# Fitting a minibinder to the thioesterase YbgC

The binder covers two neighbouring features of the bacterial acyl-CoA thioester hydrolase YbgC: the exposed edge of a β-strand, and a helix with the loop leading into it.

Target sequence: MVSMRPVSGELRDGAHHLPVRVYYEDTDAGGVLYHAGHIRFFERGRTEFLRAIGINQSKLNAAATEDRILFVVRKMTIEYLKPALLDDLLDVVTEVYDIAGPRITLKQELRREGEAIATADVLVISIGGNFRPVKLPQEMVDLMWSAGA

Starting minibinder, 93 residues: MSDDDELVSVTLTIVLRNPGARLYDAEDLVGDIFYAIYTVLGVPVERRRTDAEPGDDGVHLRADFEVPRDRFEEVRAFIRENYGPHLRIEADS

Computed backbone of the complex, before any changes:
Amino acid sequence: MVSMRPVSGELRDGAHHLPVRVYYEDTDAGGVLYHAGHIRFFERGRTEFLRAIGINQSKLNAAATEDRILFVVRKMTIEYLKPALLDDLLDVVTEVYDIAGPRITLKQELRREGEAIATADVLVISIGGNFRPVKLPQEMVDLMWSAGA
Amino acid sequence: MSDDDELVSVTLTIVLRNPGARLYDAEDLVGDIFYAIYTVLGVPVERRRTDAEPGDDGVHLRADFEVPRDRFEEVRAFIRENYGPHLRIEADS
């Protein structure tokens, strides 16, 4: 029996890499990646990065209130450098830039054949079951930094 | 390139005051604006940069982008007419 495995990308060269293809659903009528497509690809990259380093968001969210952790985007700065087109194969690159208490800064790129076509600086906050910021547990800090090695 | 091809930097500021507005909602709106400038006016919008964050009175987004100098007033008028008074537009020329 062959198990089904979704594309989750891989850790290499100090970053996580997620391949994504631009589909019609991602484009405007002219076949150009629509603005919201970039944001969705970046989000997918962050999700698969966490999965790759062993952080399961659904388990953290389902935990009892006192142990519950959610990740929310507090700020996102995006530069759109070049257009992406229908059928382009892109690489969503995600790396940890900084961790300070509940604050996690990620740097992401959307690359086509090694060239950045968009970049993002993303401030993520870890929050608890009471929806207040909580310090990222040390074991998660360690996991995030070991991916940078 | 001729002087007619000179680019100007434009800043667009959006505030979404709707309770429950998310950062994503502001990004979608600015994406609609960029798309409309390209498709309705035929004006290229390049070197786009967006910064979005919550503020005291709603979700704030700043968009910086470049358009041809000879098309700036047309773009400015288009945005004001179609997207209303909650937007501010500045040019760095």

The binder's second strand pairs with the target's edge through backbone hydrogen bonds to target Met76, Ile78 and Tyr80. Its first helix lies against target Tyr34, His35, Ile39 and Val73.

All structures and effects described here are computed predictions, assessed at the interface, rather than measurements. Each mutant is made from and compared with the reference, the best design so far.

## 1. Gly31→Asp

Q: Would you estimate that Gly31→Asp improves, impairs or maintains binding?

A: It is predicted to impair binding greatly. Binder Gly31, in the first helix, only grazes target Tyr34 and His35, and the mutant cannot be placed reliably on the target. There may be too little room for a charged side chain.

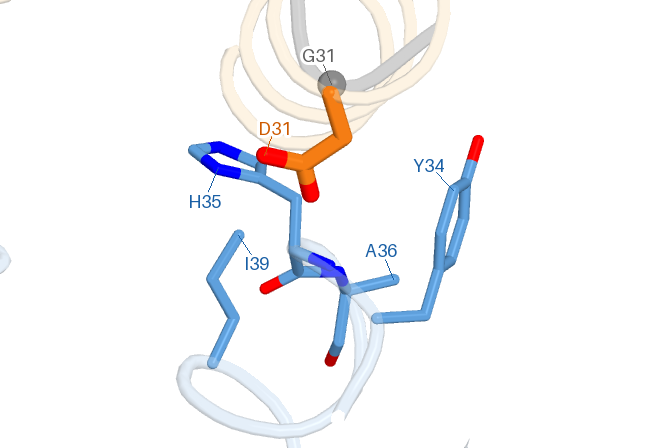
Gly31→Asp laid onto the reference pose near target Tyr34 and His35, with the old side chain gray, the new one orange and target residues blue. Here and below, any dashes link polar atoms that lie close in one sampled model; some don't hold up in repeat predictions, and the text doesn't count them.

## 2. Gly31→Asp and Arg48→Lys

Q: Does Gly31→Asp with Arg48→Lys tend to improve or spoil binding?

A: It spoils predicted binding badly, leaving no dependable pose. Binder Arg48 rests on target Tyr80 and pairs with its backbone. Lysine keeps the charge, but since Asp31 is so damaging alone, its own effect is unclear.

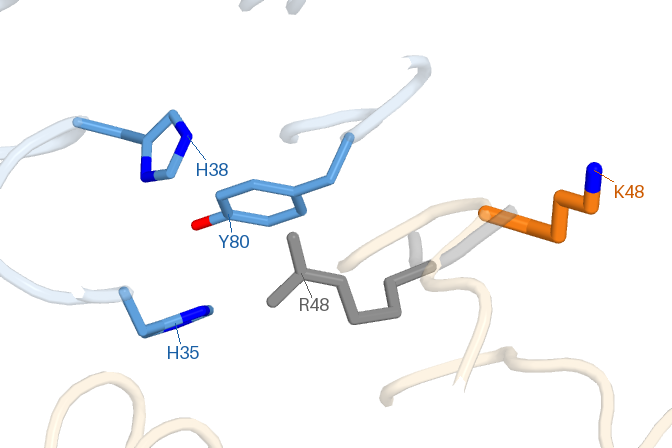
Arg48→Lys beside target His35, His38 and Tyr80.

## 3. Thr50→Ser

Q: What is the verdict on Thr50→Ser?

A: Detrimental, by prediction. Binder Thr50 pairs with the backbone of target Ile78, whereas the mutant's placement is uncertain. Serine could make the same bond, so the cost may lie in losing a methyl group that favors strand geometry.

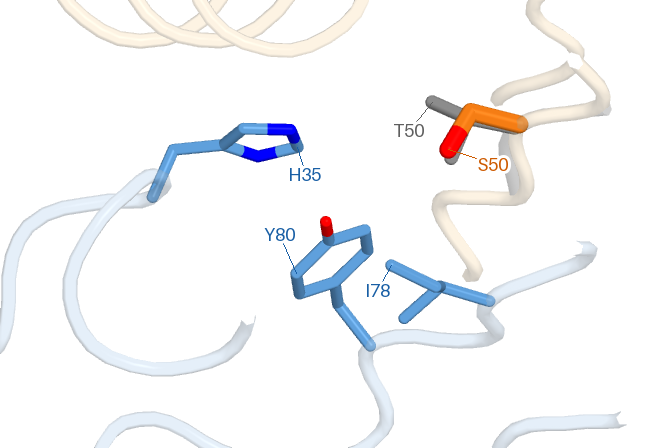
Thr50→Ser near target His35, Ile78 and Tyr80.

## 4. Arg48→Thr and Glu53→Asp

Q: Is binding preserved with Arg48→Thr and Glu53→Asp?

A: No, it is predicted to fall sharply. Binder Arg48 and Glu53 lie against target Tyr80 and Lys75, respectively, and the mutant finds no convincing pose. Shorter side chains may not reach these partners, though neither mutation is tested alone.

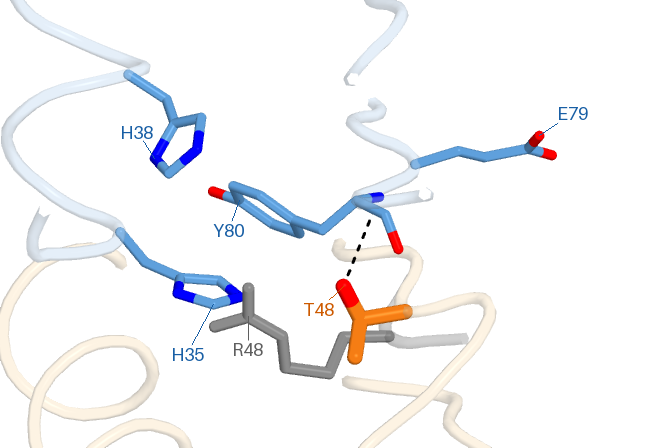
Arg48→Thr near target His35, Glu79 and Tyr80.

## 5. Arg49→Ser

Q: Is the binder worse than the reference after Arg49→Ser?

A: Yes, it is expected to bind worse. Binder Arg49 lies along target Glu79 and forms a salt bridge with it. Serine is short and uncharged, which probably explains why the modelled complex becomes uncertain.

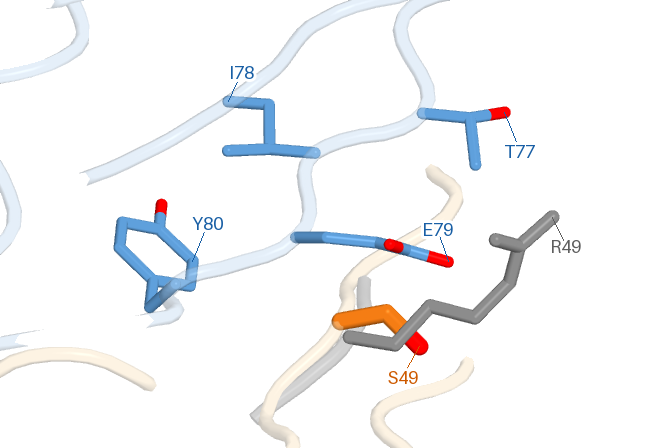
Arg49→Ser opposite target Thr77 and Glu79.

## 6. Leu23→Tyr and Glu53→Ser

Q: Is Leu23→Tyr with Glu53→Ser affinity-enhancing, affinity-reducing or neutral?

A: Strongly affinity-reducing, as computed. Binder Leu23 touches target Val73, and binder Glu53 touches target Lys75. Added bulk at the first site or lost reach at the second could matter, but no trustworthy pose emerges to distinguish them.

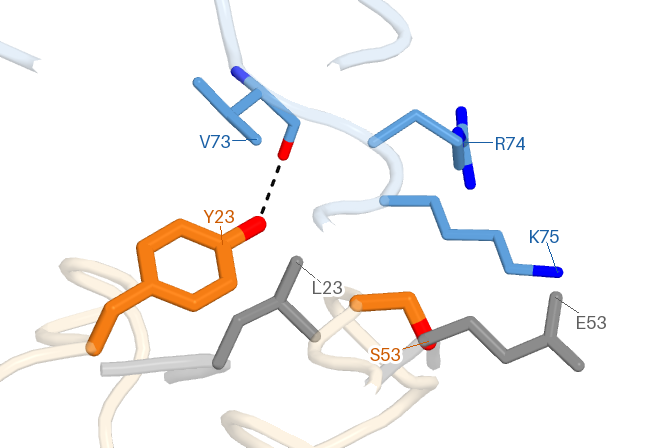
Leu23→Tyr and Glu53→Ser around target Val73, Arg74 and Lys75.

## 7. Pro54→Val

Q: Would you expect Pro54→Val to improve, impair or maintain binding?

A: It is predicted to improve binding greatly, and this mutant becomes the reference. Binder Pro54 merely rests against target Arg74, whereas Val54 forms a backbone-to-backbone hydrogen bond with it. Proline lacks an amide hydrogen and fits strands poorly, so replacing it plausibly extends the pairing. Binder Asp32 also gains a backbone hydrogen bond to target Tyr34.

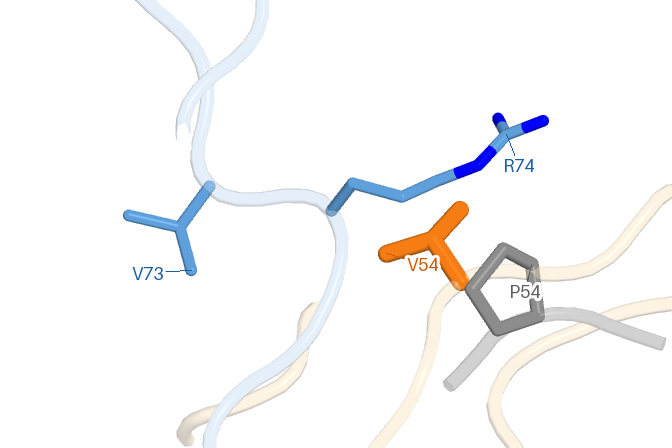
Pro54→Val beside target Val73 and Arg74.

## 8. Leu16→Tyr and Tyr24→Glu

Q: Do Leu16→Tyr and Tyr24→Glu together tend to improve or spoil binding?

A: They tend to spoil it in the model. Binder position 16 has no lasting target contact with either residue. Binder Tyr24 covers target Ile39 and hydrogen-bonds to target Glu43, while Glu24 hardly reaches that isoleucine. Lost packing and a negative charge near the target glutamate are plausible causes, though Tyr16 might also disturb the fold.

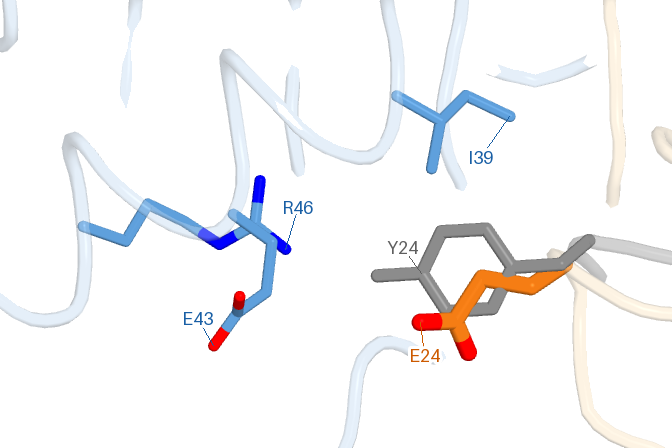
Tyr24→Glu near target Ile39, Glu43 and Arg46.

## 9. Val30→Leu and Tyr38→Asp

Q: What is the verdict on Val30→Leu with Tyr38→Asp?

A: Beneficial, by prediction, and both mutations join the reference. Binder Leu30 contacts target His35 as valine does, and binder position 38 has no steady partner before or after. Binder Tyr24 gains packing against target Ala36 and Arg40, and binder Glu27 a hydrogen bond to target Tyr80. The helix may settle more snugly, but neither mutation can take the credit alone.

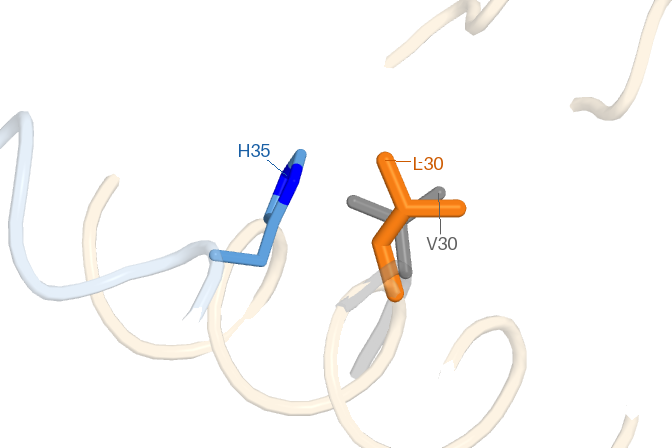
Val30→Leu beside target His35.

## 10. Leu23→Tyr and Thr50→Met

Q: Is binding preserved with Leu23→Tyr and Thr50→Met?

A: No, predicted binding is reduced. Binder Tyr23 keeps leucine's contact with target Val73 and adds hydrogen bonds to the nearby target backbone. Binder Met50 stays paired but shifts its packing from target Tyr80 to Ile78. Although binder Glu27 finds new partners, hydrogen bonds from the binder helix to target Tyr34, His35 and Arg40 disappear, suggesting that the added bulk displaces it.

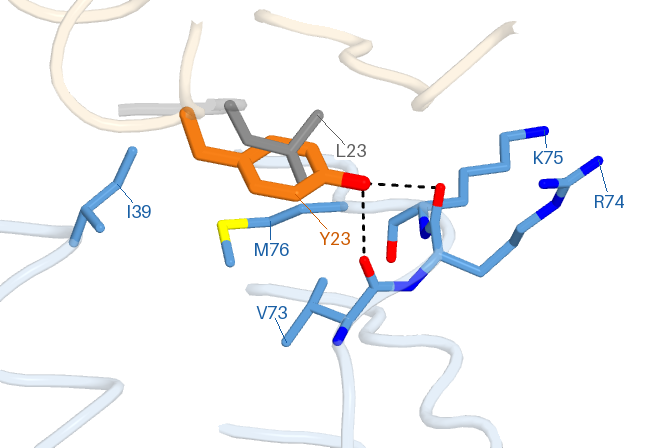
Leu23→Tyr near target Ile39 and Val73 to Met76.

## 11. Glu27→His and Glu46→Trp

Q: Is the binder worse than the reference after Glu27→His and Glu46→Trp?

A: No, it is predicted to bind better, and both mutations are carried forward. Like glutamate, binder His27 hydrogen-bonds to target His35 and touches target Ile39, but it also packs against that histidine. Its position gives up a hydrogen bond to target Tyr80, while binder Thr50 gains one. Binder Glu46 only brushes that tyrosine, and Trp46 makes no persistent contact. His27 may fit better, but an indirect effect of Trp46 remains possible.

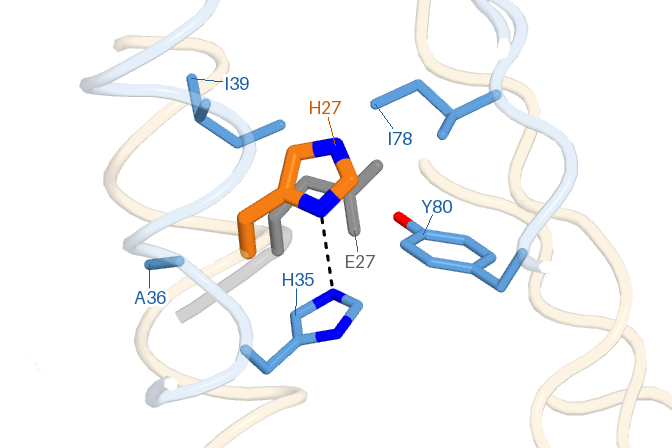
Glu27→His among target His35, Ile39 and Tyr80.

## 12. Leu23→Asn and Asp28→Asn

Q: Would you class Leu23→Asn with Asp28→Asn as affinity-enhancing, affinity-reducing or neutral?

A: Strongly affinity-reducing in the model. Binder Asn23 still meets target Val73, but a polar amide probably suits it less than leucine does. Binder position 28 switches its hydrogen bonds from target Tyr34 to His35, and binder Phe34 loses its contact with that histidine. Either mutation could be responsible.

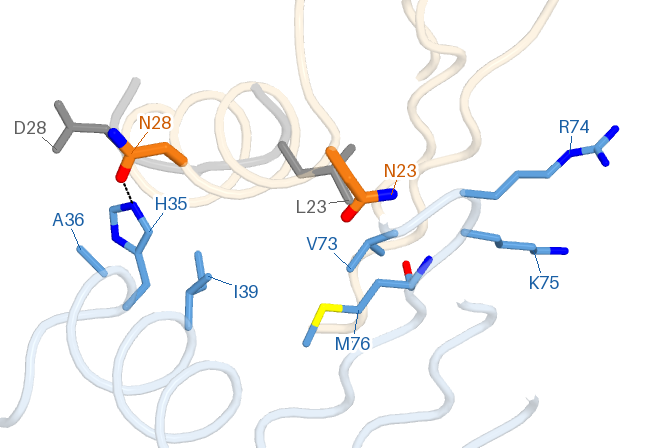
Leu23→Asn and Asp28→Asn near target His35, Ile39 and Val73.

## 13. Gly31→Asp

Q: On the current reference, would Gly31→Asp improve, impair or maintain binding?

A: It is again predicted to impair binding greatly. Where glycine makes only glancing contact, binder Asp31 presses on target Tyr34 and hydrogen-bonds to the backbone of target His35. However, binder Asp28 loses its bonds to target Tyr34, and binder Tyr35 parts from target Asp28. The added side chain seems to gain contacts by pushing its neighbours away.

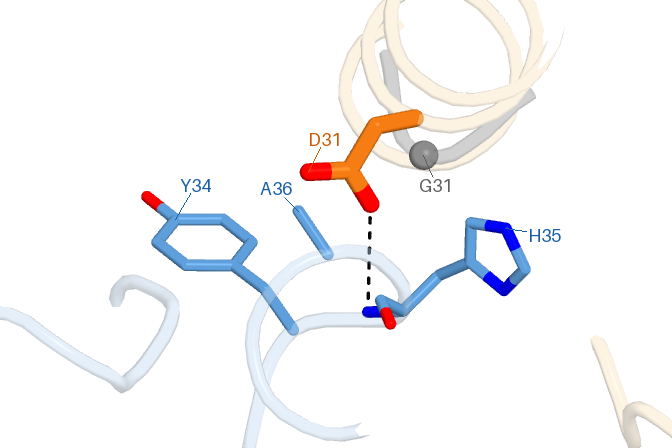
Gly31→Asp beside target Tyr34, His35 and Ala36.

## 14. Tyr24→Ile

Q: Does Tyr24→Ile tend to improve or spoil binding?

A: It seems to do neither in the prediction, so the reference keeps tyrosine. Binder Ile24 retains packing against target Ile39 and Arg40, but lacks tyrosine's hydrogen bond to the latter. Nonpolar contact may be enough here, or a new salt bridge from binder Asp28 to target Arg40 may compensate.

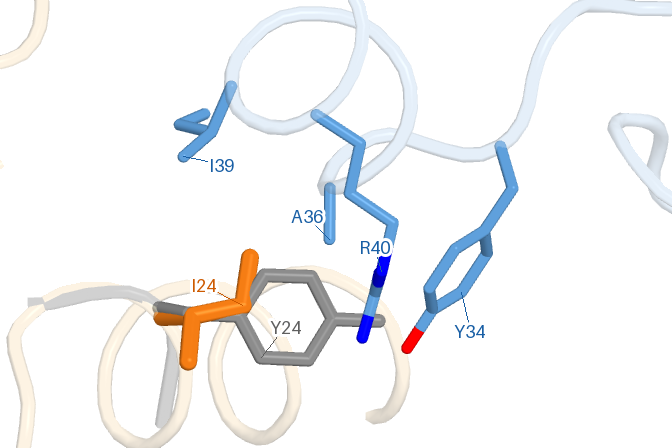
Tyr24→Ile near target Ala36, Ile39 and Arg40.

## 15. Arg47→Pro

Q: What is the verdict on Arg47→Pro?

A: Detrimental, as computed. Binder Arg47 lies against target His35 and Tyr80, while proline reaches only the tyrosine. Binder Asp28 also loses its hydrogen bonds to target Tyr34, and binder Asp38 comes close to the like-charged target Asp28. Proline may distort the strand and shift the whole interface.

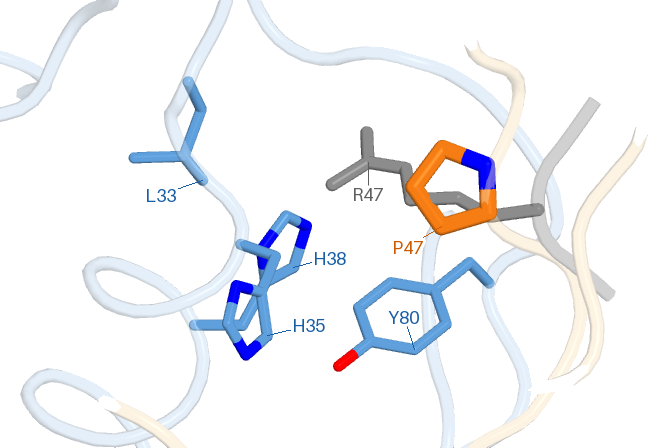
Arg47→Pro near target His35, His38 and Tyr80.

## The resulting design

The best design is mutant 11, which carries Glu27→His, Val30→Leu, Tyr38→Asp, Glu46→Trp and Pro54→Val. It is predicted to bind far better than the starting design, and its interface is modelled with confidence.

Final sequence: MSDDDELVSVTLTIVLRNPGARLYDAHDLLGDIFYAIDTVLGVPVWRRRTDAEVGDDGVHLRADFEVPRDRFEEVRAFIRENYGPHLRIEADS

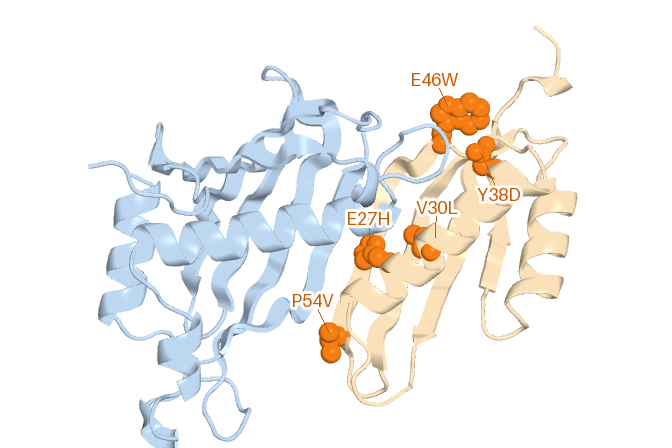
The final complex, with the target pale blue, the binder pale orange and side chains that differ from the start as orange spheres.

## What YbgC wants from a binder

The predictions favor a strand whose positions 48, 50, 52 and 54 pair with the backbone of target Tyr80, Ile78, Met76 and Arg74. Valine in place of proline at binder position 54 is the clearest gain. Along this strand they also favor threonine at 50, arginine at 49 to meet target Glu79, and arginine over proline at 47.

On the binder helix, they favor glycine at 31, where the target loop comes close, and a side chain at 24, such as tyrosine or isoleucine, that covers target Ile39. Binder Leu23 against target Val73, binder His27 and Leu30 against target His35, and binder Asp28 bonded to target Tyr34 complete the favored arrangement, although their support comes from paired mutations.

The predictions argue against aspartate at binder position 31, proline at the strand positions tested, and shortening the strand's contact side chains to serine. New hydrogen bonds do not ensure a gain when they come at the expense of the helix's contacts with target Tyr34 and His35.